Student: The target is 50S ribosomal protein L7 from Ruminococcus: MRRWNMHYRQNWQGILSICRKAGKLAMGLEPTKDAMYCGTVSGVLVASDASAKTRKEAAFYCGQAQVPCLELAFTKADFAQMIGRGSGVLAICDDGFFRKMQLLAEQEKQEPRGEA

The starting antibody Fv is: VH: EVQLQQSGAELVRPGASVKLSCTTSGFTFTELIMHWVKQRPEQGLEWIGRLAPKNGNTKYDPKFQGKATITVDTSSNTAYLHLSSLTSEDTAVYYCDGRALEDPPHYWGPGTSVTVSS VL: DIVMTQSPSSLTVTTGEKVTMTCKSSQSLALFFEGSDVLTWYQQKPGQSPKLLIYWASTRESGVPDRFTGSGSGTDFTLSISGVQAEDLAVYYCQNRVGYPKTFGAGTKLELK

Predicted complex (target, then binder):
């Protein structure tokens, strides 16, 4: 069961939407791999309901590409609601955006109060 | 067989510049990420930076910004490390290290010795 | 930058002994699941280029003998060699590969008595 407040979700939706509009978001494993070959990936996000196979592949390619990988409390359906497409894997192709996302992910441990 | 070949030893004066090369054979060059690593005598390994040959994208350790520039010539499957304003601190062996995305192996070059001497 | 601290700086041992060396990072190297620490160990024998030994903290590269064991998670990592052999004389480096820069530790030199 996921515990996050509306503020946390809105912050994620905001940054993911801006990242996508800036052309810095790759959605899916194959677009992520393509971006890795270009050296543009700063980090990867994995949906909480990504299949075991997808999680294993994401971890493998992140290790190979030497980029950080974060599993979020958001499902593929949550991503679809936030940015128009659901995927088990998202590549963030900007250092600034990914740094902010890391900070947001750390806030998840600070007892987000479910005020939804 | 995948091989990384590095240019020969360099003896240079302080204040000069040098350009080291790393040529790949036996693998698709645009599918490697090329890293450069410095090793001074009596010192450990220092990561300088890396380049993605597919689009020329680079990342550097901030300590090497202004000192090192990594470039590529995809027609010759060669990555270059440019070192500027050389001092005795730049005396080292410089390694290239190629990392494949799809294939677990990564490949180290044999190193290029650079000696900065007045 | 993520600082990688290795200890000890050198070890002198007899063949057949078990050796243990450590690597500590200033920040977590974990990605998201257990066993996802992006910590790499290299072996560098005298006069040679570094050689990949262990990646993801505990996975041996192909051709690496079973006597080499990587362990640890988060910020604390260990490389152990059970039954050290003469061919294991080298400097061992750990490297952060989770972020930029891809920093190395200072190395642990393994010598025989």
């Amino acid at each position: 069961m996921r515990r996050w407040n509306m503020h946390y979700r809105q912050n994620w939706q905001g940054i993911l939407s801006i990242c996508r509009k800036a052309g810095k978001l790759a959605m899916g494993l194959e677009p992520t791999k393509d971006a890795m070959y270009c050296g543009t990936v700063s980090g990867v996000l994995v949906a909480s309901d990504a299949s075991a196979k997808t999680r294993k592949e994401a971890a493998f390619y992140c290790g190979q590409a030497q980029v950080p990988c974060l599993e979020l409390a958001f499902t593929k359906a949550d991503f679809a609601q936030m940015i128009g497409r659901g995927s088990g894997v998202l590549a963030i192709c900007d250092d600034g955006f990914f740094r902010k996302m890391q900070l947001l992910a750390e806030q998840e441990k600070q007892e987000p109060r479910g005020e939804a | 067989e995948v091989q990384l070949q590095q240019s020969g030893a360099e003896l240079v004066r302080p204040g000069a510049s040098v350009k080291l090369s790393c040529t790949t054979s036996g693998f698709t060059f645009t599918e490697l990420i090329m890293h450069w690593v410095k090793q001074r005598p009596e010192q450990g390994l220092e990561w300088i930076g890396r380049l993605a040959p597919k689009n020329g994208n680079t990342k550097y350790d901030p300590k090497f910004q202004g000192k090192a520039t990594i470039t590529v010539d995809t027609s010759s499957n060669t990555a270059y490390l440019h070192l500027s304003s050389l001092t005795s601190e730049d005396t080292a062996v410089y390694y290239c290290d190629g990392r494949a995305l799809e294939d677990p192996p990564h490949y180290w070059g044999p190193g290029t010795s650079v000696t900065v001497s007045s | 930058d993520i600082v990688m601290t290795q200890s000890p700086s050198s070890l002198t041992v007899t063949t057949g002994e078990k050796v243990t060396m450590t690597c500590k990072s200033s920040q977590s190297l974990a990605l998201f699941f257990e066993g996802s620490d992006v910590l790499t160990w290299y072996q560098q024998k005298p006069g040679q280029s570094p050689k990949l030994l262990i990646y993801w903290a505990s996975t041996r590269e192909s051709g690496v003998p079973d006597r080499f064991t990587g362990s640890g998670s988060g910020t604390d990592f260990t490389l152990s060699i059970s039954g050290v052999q003469a061919e294991d004389l080298a400097v061992y480096y750990c490297q952060n590969r989770v972020g930029y820069p891809k920093t190395f530790g200072a190395g642990t030199k393994l010598e025989l008595k």

Tutor: All structures and binding outcomes here are computational estimates, and none has been measured.

Student: I'll number each chain sequentially, marking heavy H: and light L: and leaving target residues unprefixed. H:Leu101 packs against Met36, Tyr37, Tyr61, Gln64 and Ala65, and its backbone hydrogen-bonds to Gln64. What is phenylalanine in place of H:Leu101 likely to do to binding?

Tutor: Likely diminish it greatly, so we keep the start. No reliable bound structure emerges; the ring may be too bulky for this enclosed spot.

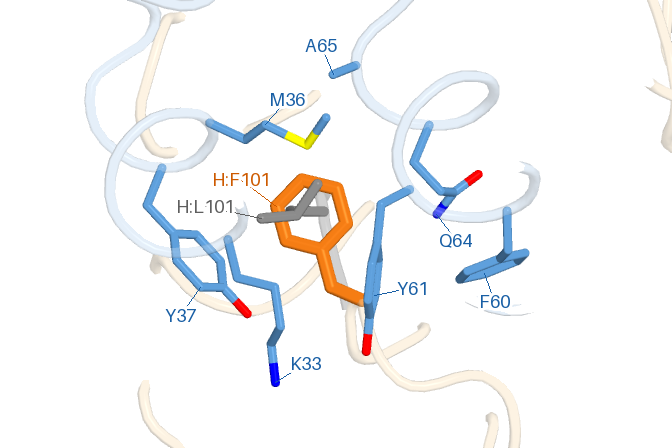
Phenylalanine in place of H:Leu101 near Met36, Tyr37 and Gln64, with the old side chain gray, the new orange and target residues blue. Dashes in these pictures mark polar contacts in a single prediction; the text counts only contacts that most of the models share.

Student: Take methionine in place of H:Ile33, which grazes Met36 and Tyr37, and glycine in place of L:Arg97, which rests on Gln66. Should this candidate keep, gain or lose binding?

Tutor: It is likely to gain, and becomes the working design. H:Met33 reaches Gly39, L:Gly97 hardly meets Gln66, and H:Asp103 picks up Phe60. Methionine's reach or relief of crowding could help, but neither mutation is isolated.

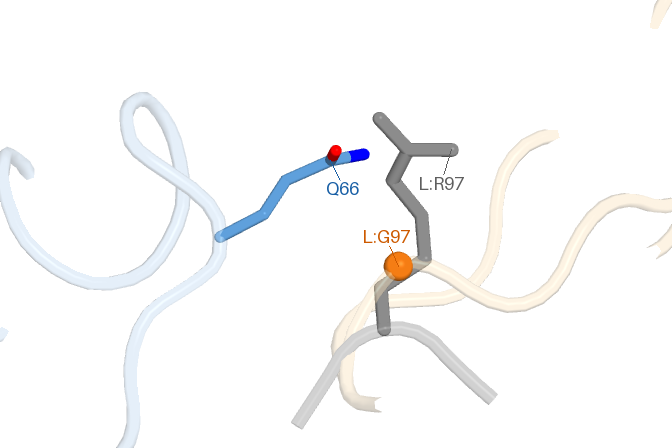
Glycine in place of L:Arg97, beside Gln66.

Student: H:Arg50 hydrogen-bonds to Gly39's backbone, and L:Leu31 touches Cys62 and Pro68. What is the impact of serine in place of H:Arg50 with phenylalanine in place of L:Leu31?

Tutor: Strongly negative, most likely. H:Ser50 makes no lasting contact, L:Phe31 lies against Pro68, Leu70 and Gln102, and H:Leu101 loses Gln64 and Ala65. Serine is probably too short to replace arginine, though the ring may also contribute.

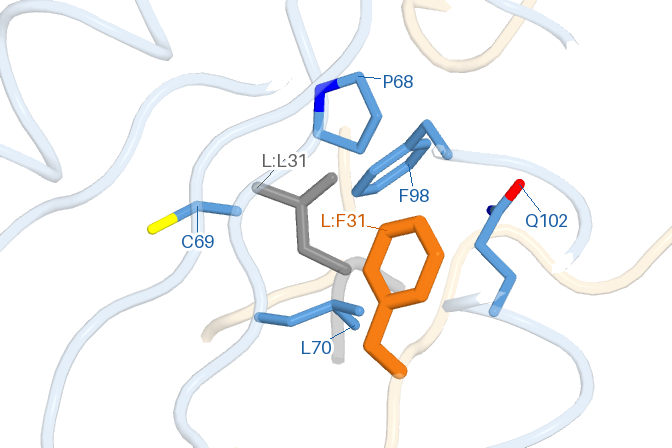
Phenylalanine in place of L:Leu31 near Pro68, Leu70 and Gln102, with the old binder overlaid on the new pose.

Student: H:Ala52 sits against Cys38. With phenylalanine in place of H:Ala52, how does the binder compare with the working design?

Tutor: It is predicted to bind far worse. The ring adds Gly39, but H:Arg50 loses its bond there, and H:Leu101 loses Tyr61 and its bond to Gln64. In these surroundings, the bulk seems to unsettle other contacts.

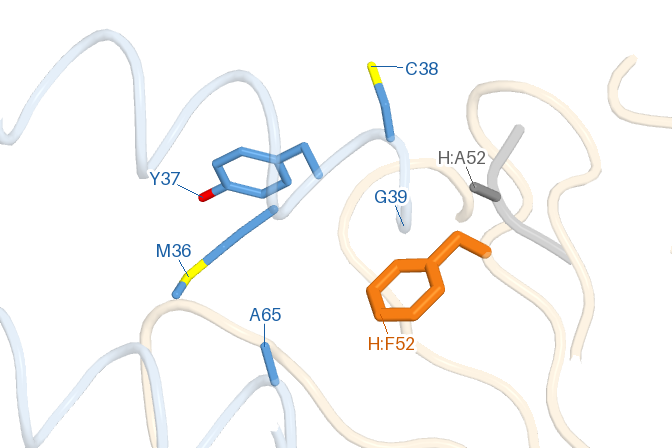
Phenylalanine in place of H:Ala52, near Tyr37, Cys38 and Gly39.

Student: Would valine in place of H:Leu101, nestled between Met36 and Ala65, be a step backward alongside threonine in place of H:Asp103, which touches Phe60 and bonds to Gln64?

Tutor: Yes, predicted binding worsens. H:Val101 keeps only Tyr37, while H:Thr103 bonds to Gln64 through its backbone. Valine probably underfills the space, although threonine may share the blame.

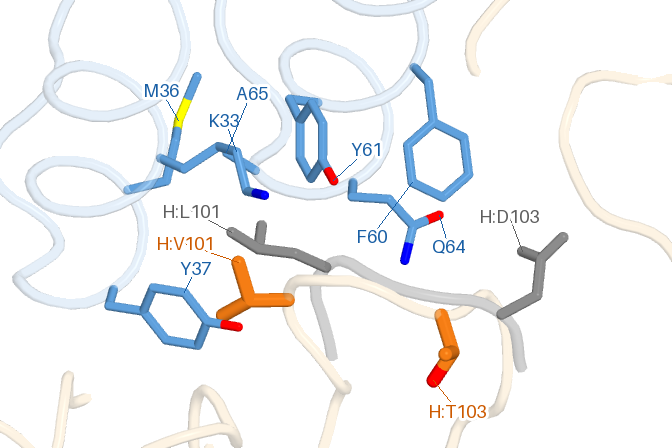
Valine in place of H:Leu101 and threonine in place of H:Asp103, near Tyr37, Phe60 and Gln64.

Student: H:Ala100 and framework residue L:Tyr55 only brush Gln64. How does a candidate stack up with glycine in place of H:Ala100, aspartate in place of L:Tyr55 and glutamate in place of the tightly packed H:Leu101?

Tutor: Far behind in the predictions, with no dependable binding arrangement. Burying a charge among largely nonpolar groups is a plausible cause, but the other mutations could matter.

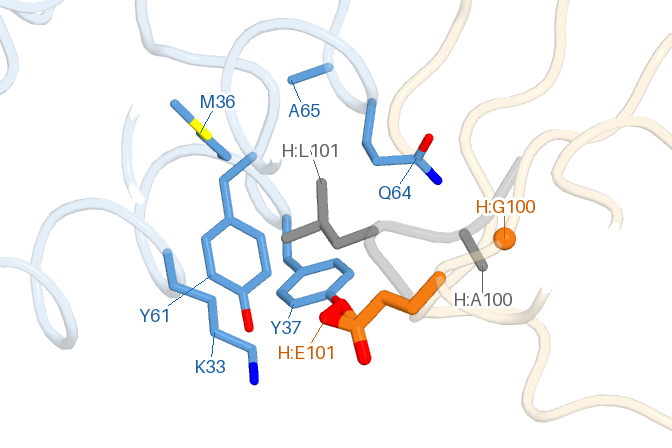
Glutamate in place of H:Leu101 and glycine in place of H:Ala100, near Met36, Tyr37 and Gln64.

Student: H:Lys59 forms a salt bridge with Asp95, while L:Asn96 has no regular partner. What might arginine in place of H:Lys59 and glutamate in place of L:Asn96 do to binding?

Tutor: Likely nothing, so the working design stays. Arginine preserves the bridge, suggesting either positive side chain serves, and L:Glu96 only skims Gln66.

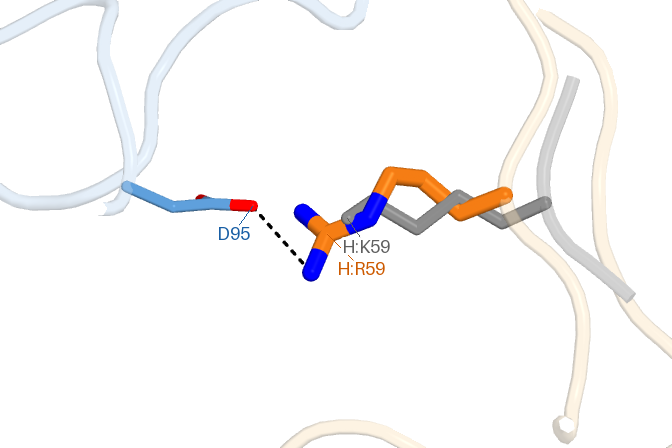
Arginine in place of H:Lys59, beside Asp95.

Student: Is arginine in place of H:Ala100, which scarcely reaches Gln64, expected to keep, gain or lose binding?

Tutor: Likely keep it, and we don't adopt it. H:Arg100 bonds to Gln64 through its backbone, while H:Asp103 loses Phe60. The long side chain apparently adds little.

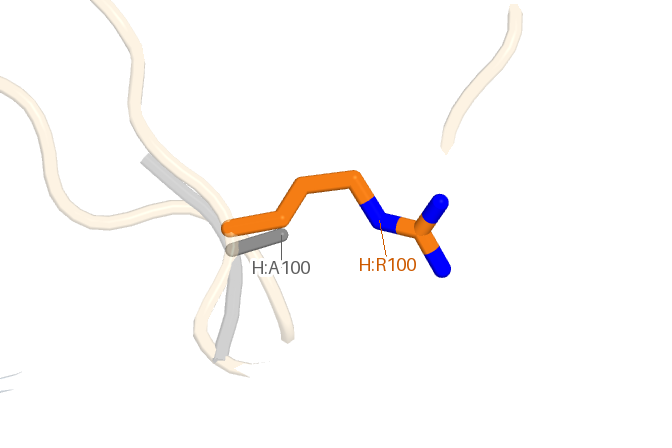
Arginine in place of H:Ala100, with no target residue close enough to draw.

Student: H:Ala52 touches Cys38, and L:Val98 grazes Gln66. H:Glu102 pairs with Lys33 and bonds to Tyr61 and Gln64. How would you describe phenylalanine in place of H:Ala52, aspartate in place of H:Glu102 and tyrosine in place of L:Val98 together?

Tutor: Positive for binding, most likely, and all three enter the working design. H:Phe52 covers Tyr37, Cys38 and Gly39, and this time H:Arg50 keeps its bond. H:Asp102 retains only packing against Tyr61, and L:Tyr98 finds no stable partner. Since the phenylalanine fared badly alone, its companions may let it settle differently.

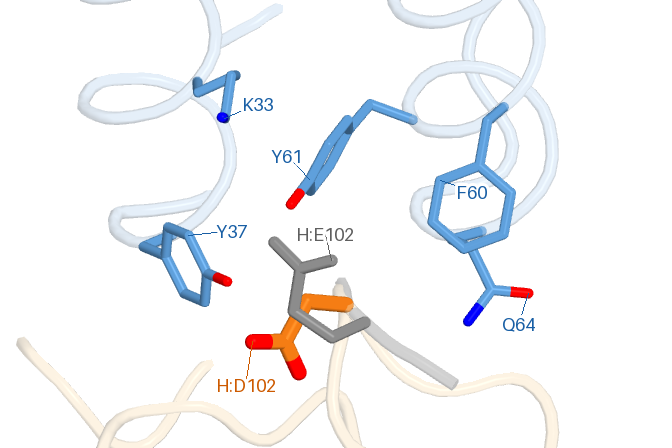
Aspartate in place of H:Glu102, near Lys33, Tyr61 and Gln64.

Student: H:Glu31 leans on Tyr37, and L:Phe33 on Arg55 and Ala59. How does binding compare after tryptophan in place of H:Glu31 and asparagine in place of L:Phe33?

Tutor: It is modelled as worse than the working design's. H:Trp31 still meets just Tyr37, and L:Asn33 falls out of steady contact. Losing the ring's packing against that helix may be the cost.

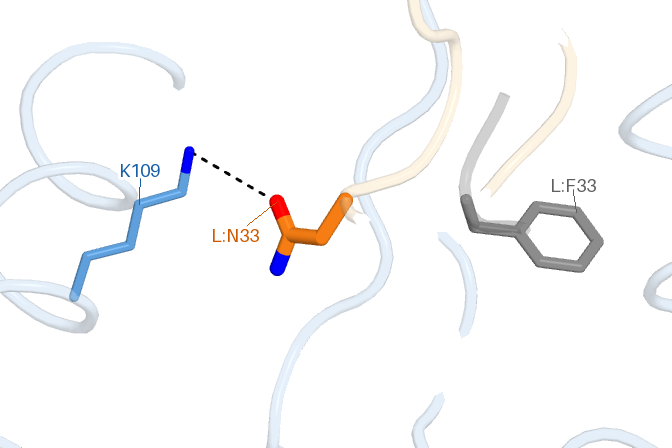
Asparagine in place of L:Phe33, shown with Lys109 and the old binder overlaid on the new pose.

Student: Would phenylalanine in place of H:Asn57, which touches Gly39, plus leucine in place of L:Phe33, on Arg55 and Ala59, be a step backward?

Tutor: Yes, expected binding worsens sharply. H:Phe57 stays on Gly39 and L:Leu33 even adds Lys56, but H:Arg50 switches from Gly39's backbone to Ala65's, and H:Phe52 loses Tyr37. Another ring may crowd that loop, though leucine could also be responsible.

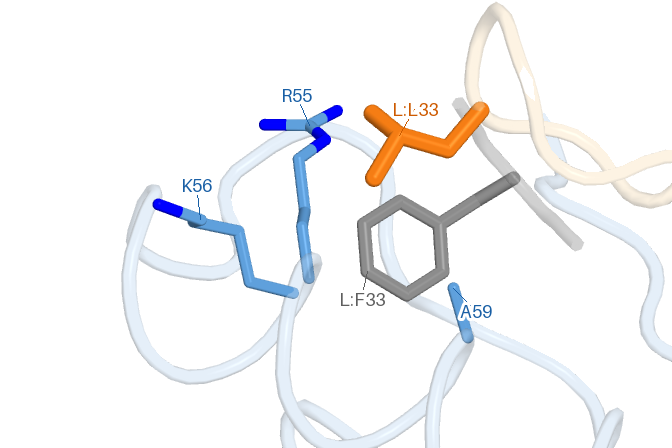
Leucine in place of L:Phe33 near Arg55, Lys56 and Ala59, with the old binder overlaid on the new pose.

Student: L:Leu31 now rests on Pro68. How does asparagine in place of L:Leu31 stack up?

Tutor: Roughly level in predicted binding, so leucine stays. The amide hydrogen-bonds to Cys69's backbone, perhaps compensating for lost packing.

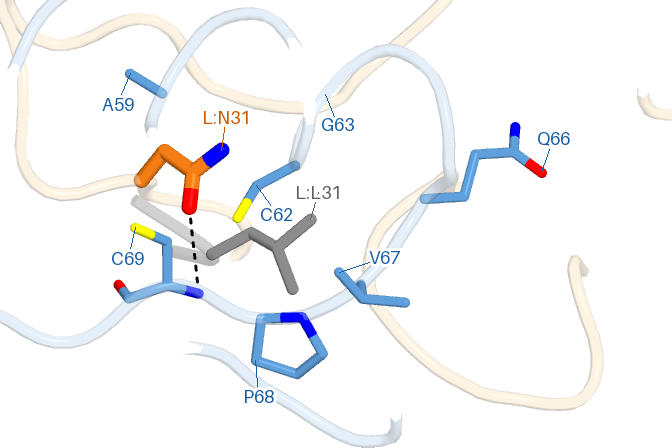
Asparagine in place of L:Leu31, near Pro68 and Cys69.

Student: L:Lys102 packs against Gln66 and bonds to its backbone. What is tyrosine in place of L:Lys102 likely to do?

Tutor: Likely enhance binding, and it joins the working design. Tyrosine makes the same contacts, so they don't explain the gain. A stiffer, uncharged side chain may be easier to bury.

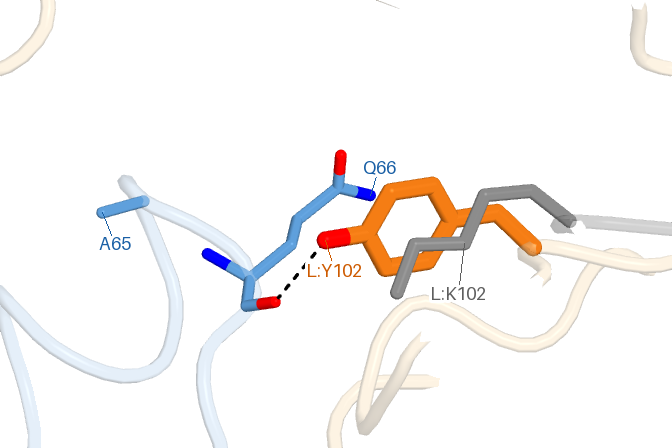
Tyrosine in place of L:Lys102, beside Ala65 and Gln66.

Student: In this working design, L:Leu31 touches Ala59, Cys62 and Cys69. Should asparagine in place of L:Leu31 now keep, gain or lose binding?

Tutor: Likely keep it, and leucine remains. Asparagine bonds to the backbones of Val67 and Cys69 and packs against Pro68 and Cys69, apparently another even trade.

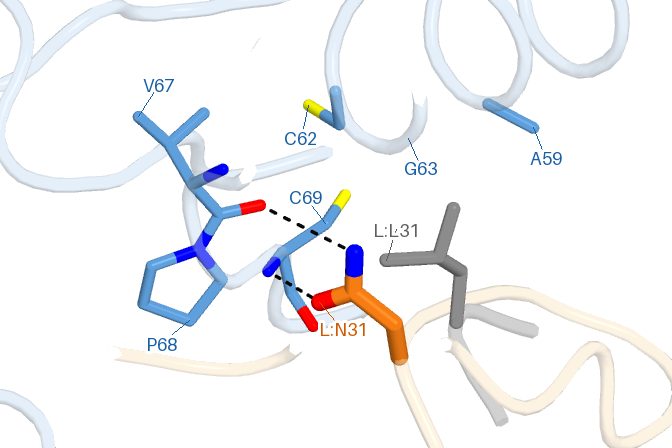
Asparagine in place of L:Leu31, near Val67, Pro68 and Cys69.

Student: What is the impact of pairing asparagine in place of that same L:Leu31 with arginine in place of H:Lys54, which lies along Tyr37 and Cys38?

Tutor: Negligible, most likely, so neither is retained. H:Arg54 covers the same residues, presumably because both side chains are long and flexible, and L:Asn31 again bonds to Cys69's backbone.

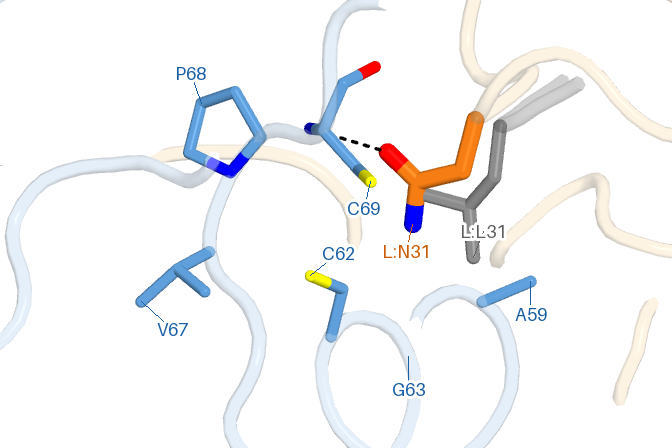
Asparagine in place of L:Leu31, near Cys62, Pro68 and Cys69.

Student: H:Phe52 spans Tyr37 to Gly39 plus Ala65, and H:Asp102 touches Tyr61. How does the binder compare with valine in place of H:Phe52 and phenylalanine in place of H:Asp102?

Tutor: It is computed to bind far worse. H:Val52 keeps only Cys38. H:Phe102 spreads across Lys33, Met36, Tyr37, Tyr61 and Gln64, yet H:His35 and H:Met33 lose Gln66. The broader packing may come at the expense of the central fit, though the mutations can't be separated.

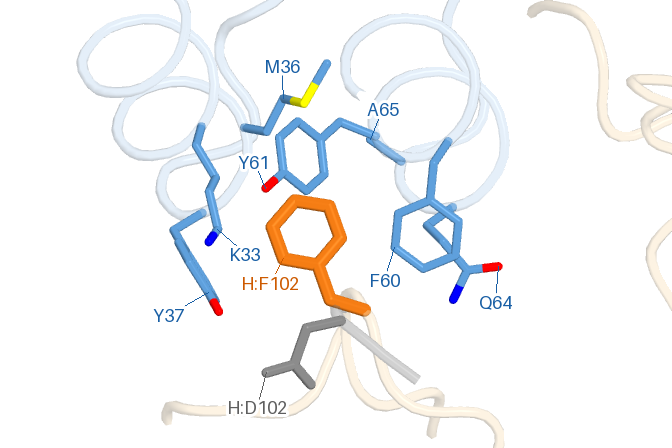
Phenylalanine in place of H:Asp102, near Lys33, Tyr37 and Tyr61.

Student: Would threonine in place of H:Asp102 alone, at its contact with Tyr61, be a step backward?

Tutor: Yes, a large predicted one. Threonine merely brushes Tyr61 and its neighbours, H:Arg99 and H:Leu101 lose their bonds to Gln64, and H:Pro104 leaves Phe60. An acidic side chain may help position this loop, perhaps through attraction to Lys33.

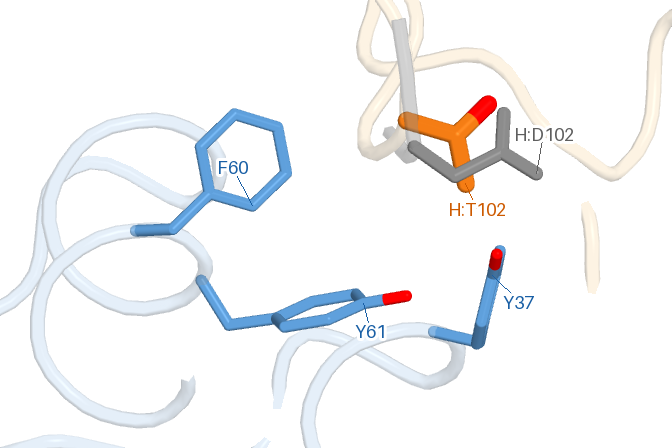
Threonine in place of H:Asp102, near Tyr37, Phe60 and Tyr61.

Student: Which design is best overall?

Tutor: The one carrying H:Met33, H:Phe52, H:Asp102, L:Gly97, L:Tyr98 and L:Tyr102. It is predicted to bind far better than the start, with a confidently modelled interface: VH: EVQLQQSGAELVRPGASVKLSCTTSGFTFTELMMHWVKQRPEQGLEWIGRLFPKNGNTKYDPKFQGKATITVDTSSNTAYLHLSSLTSEDTAVYYCDGRALDDPPHYWGPGTSVTVSS VL: DIVMTQSPSSLTVTTGEKVTMTCKSSQSLALFFEGSDVLTWYQQKPGQSPKLLIYWASTRESGVPDRFTGSGSGTDFTLSISGVQAEDLAVYYCQNGYGYPYTFGAGTKLELK

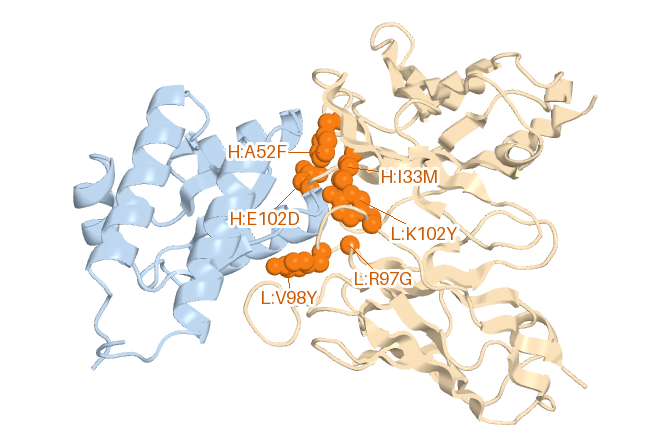
The final complex, with the target pale blue, the binder pale orange and side chains differing from the start as orange spheres.

Student: What does this target want from a binder?

Tutor: The predictions favor a close fit around Met36 to Gly39 and Ala59 to Cys69. At the centre they favor H:Leu101, mid-sized and nonpolar, beside an acidic H:102. They favor H:Arg50 reaching Gly39's backbone, and L:Tyr102 against Gln66, which H:His35 and H:Met33 also contact. H:Phe52 suits the Tyr37 to Gly39 surface, but only with its accompanying mutations, and the evidence for L:Phe33 comes from paired changes.

There is latitude elsewhere: lysine or arginine at H:54 and at H:59, opposite Asp95, and leucine or asparagine at L:31. The predictions argue against enlarging H:101, probably against shrinking or charging it, against removing the acid at H:102, and against added bulk that pulls H:Arg50 away from Gly39.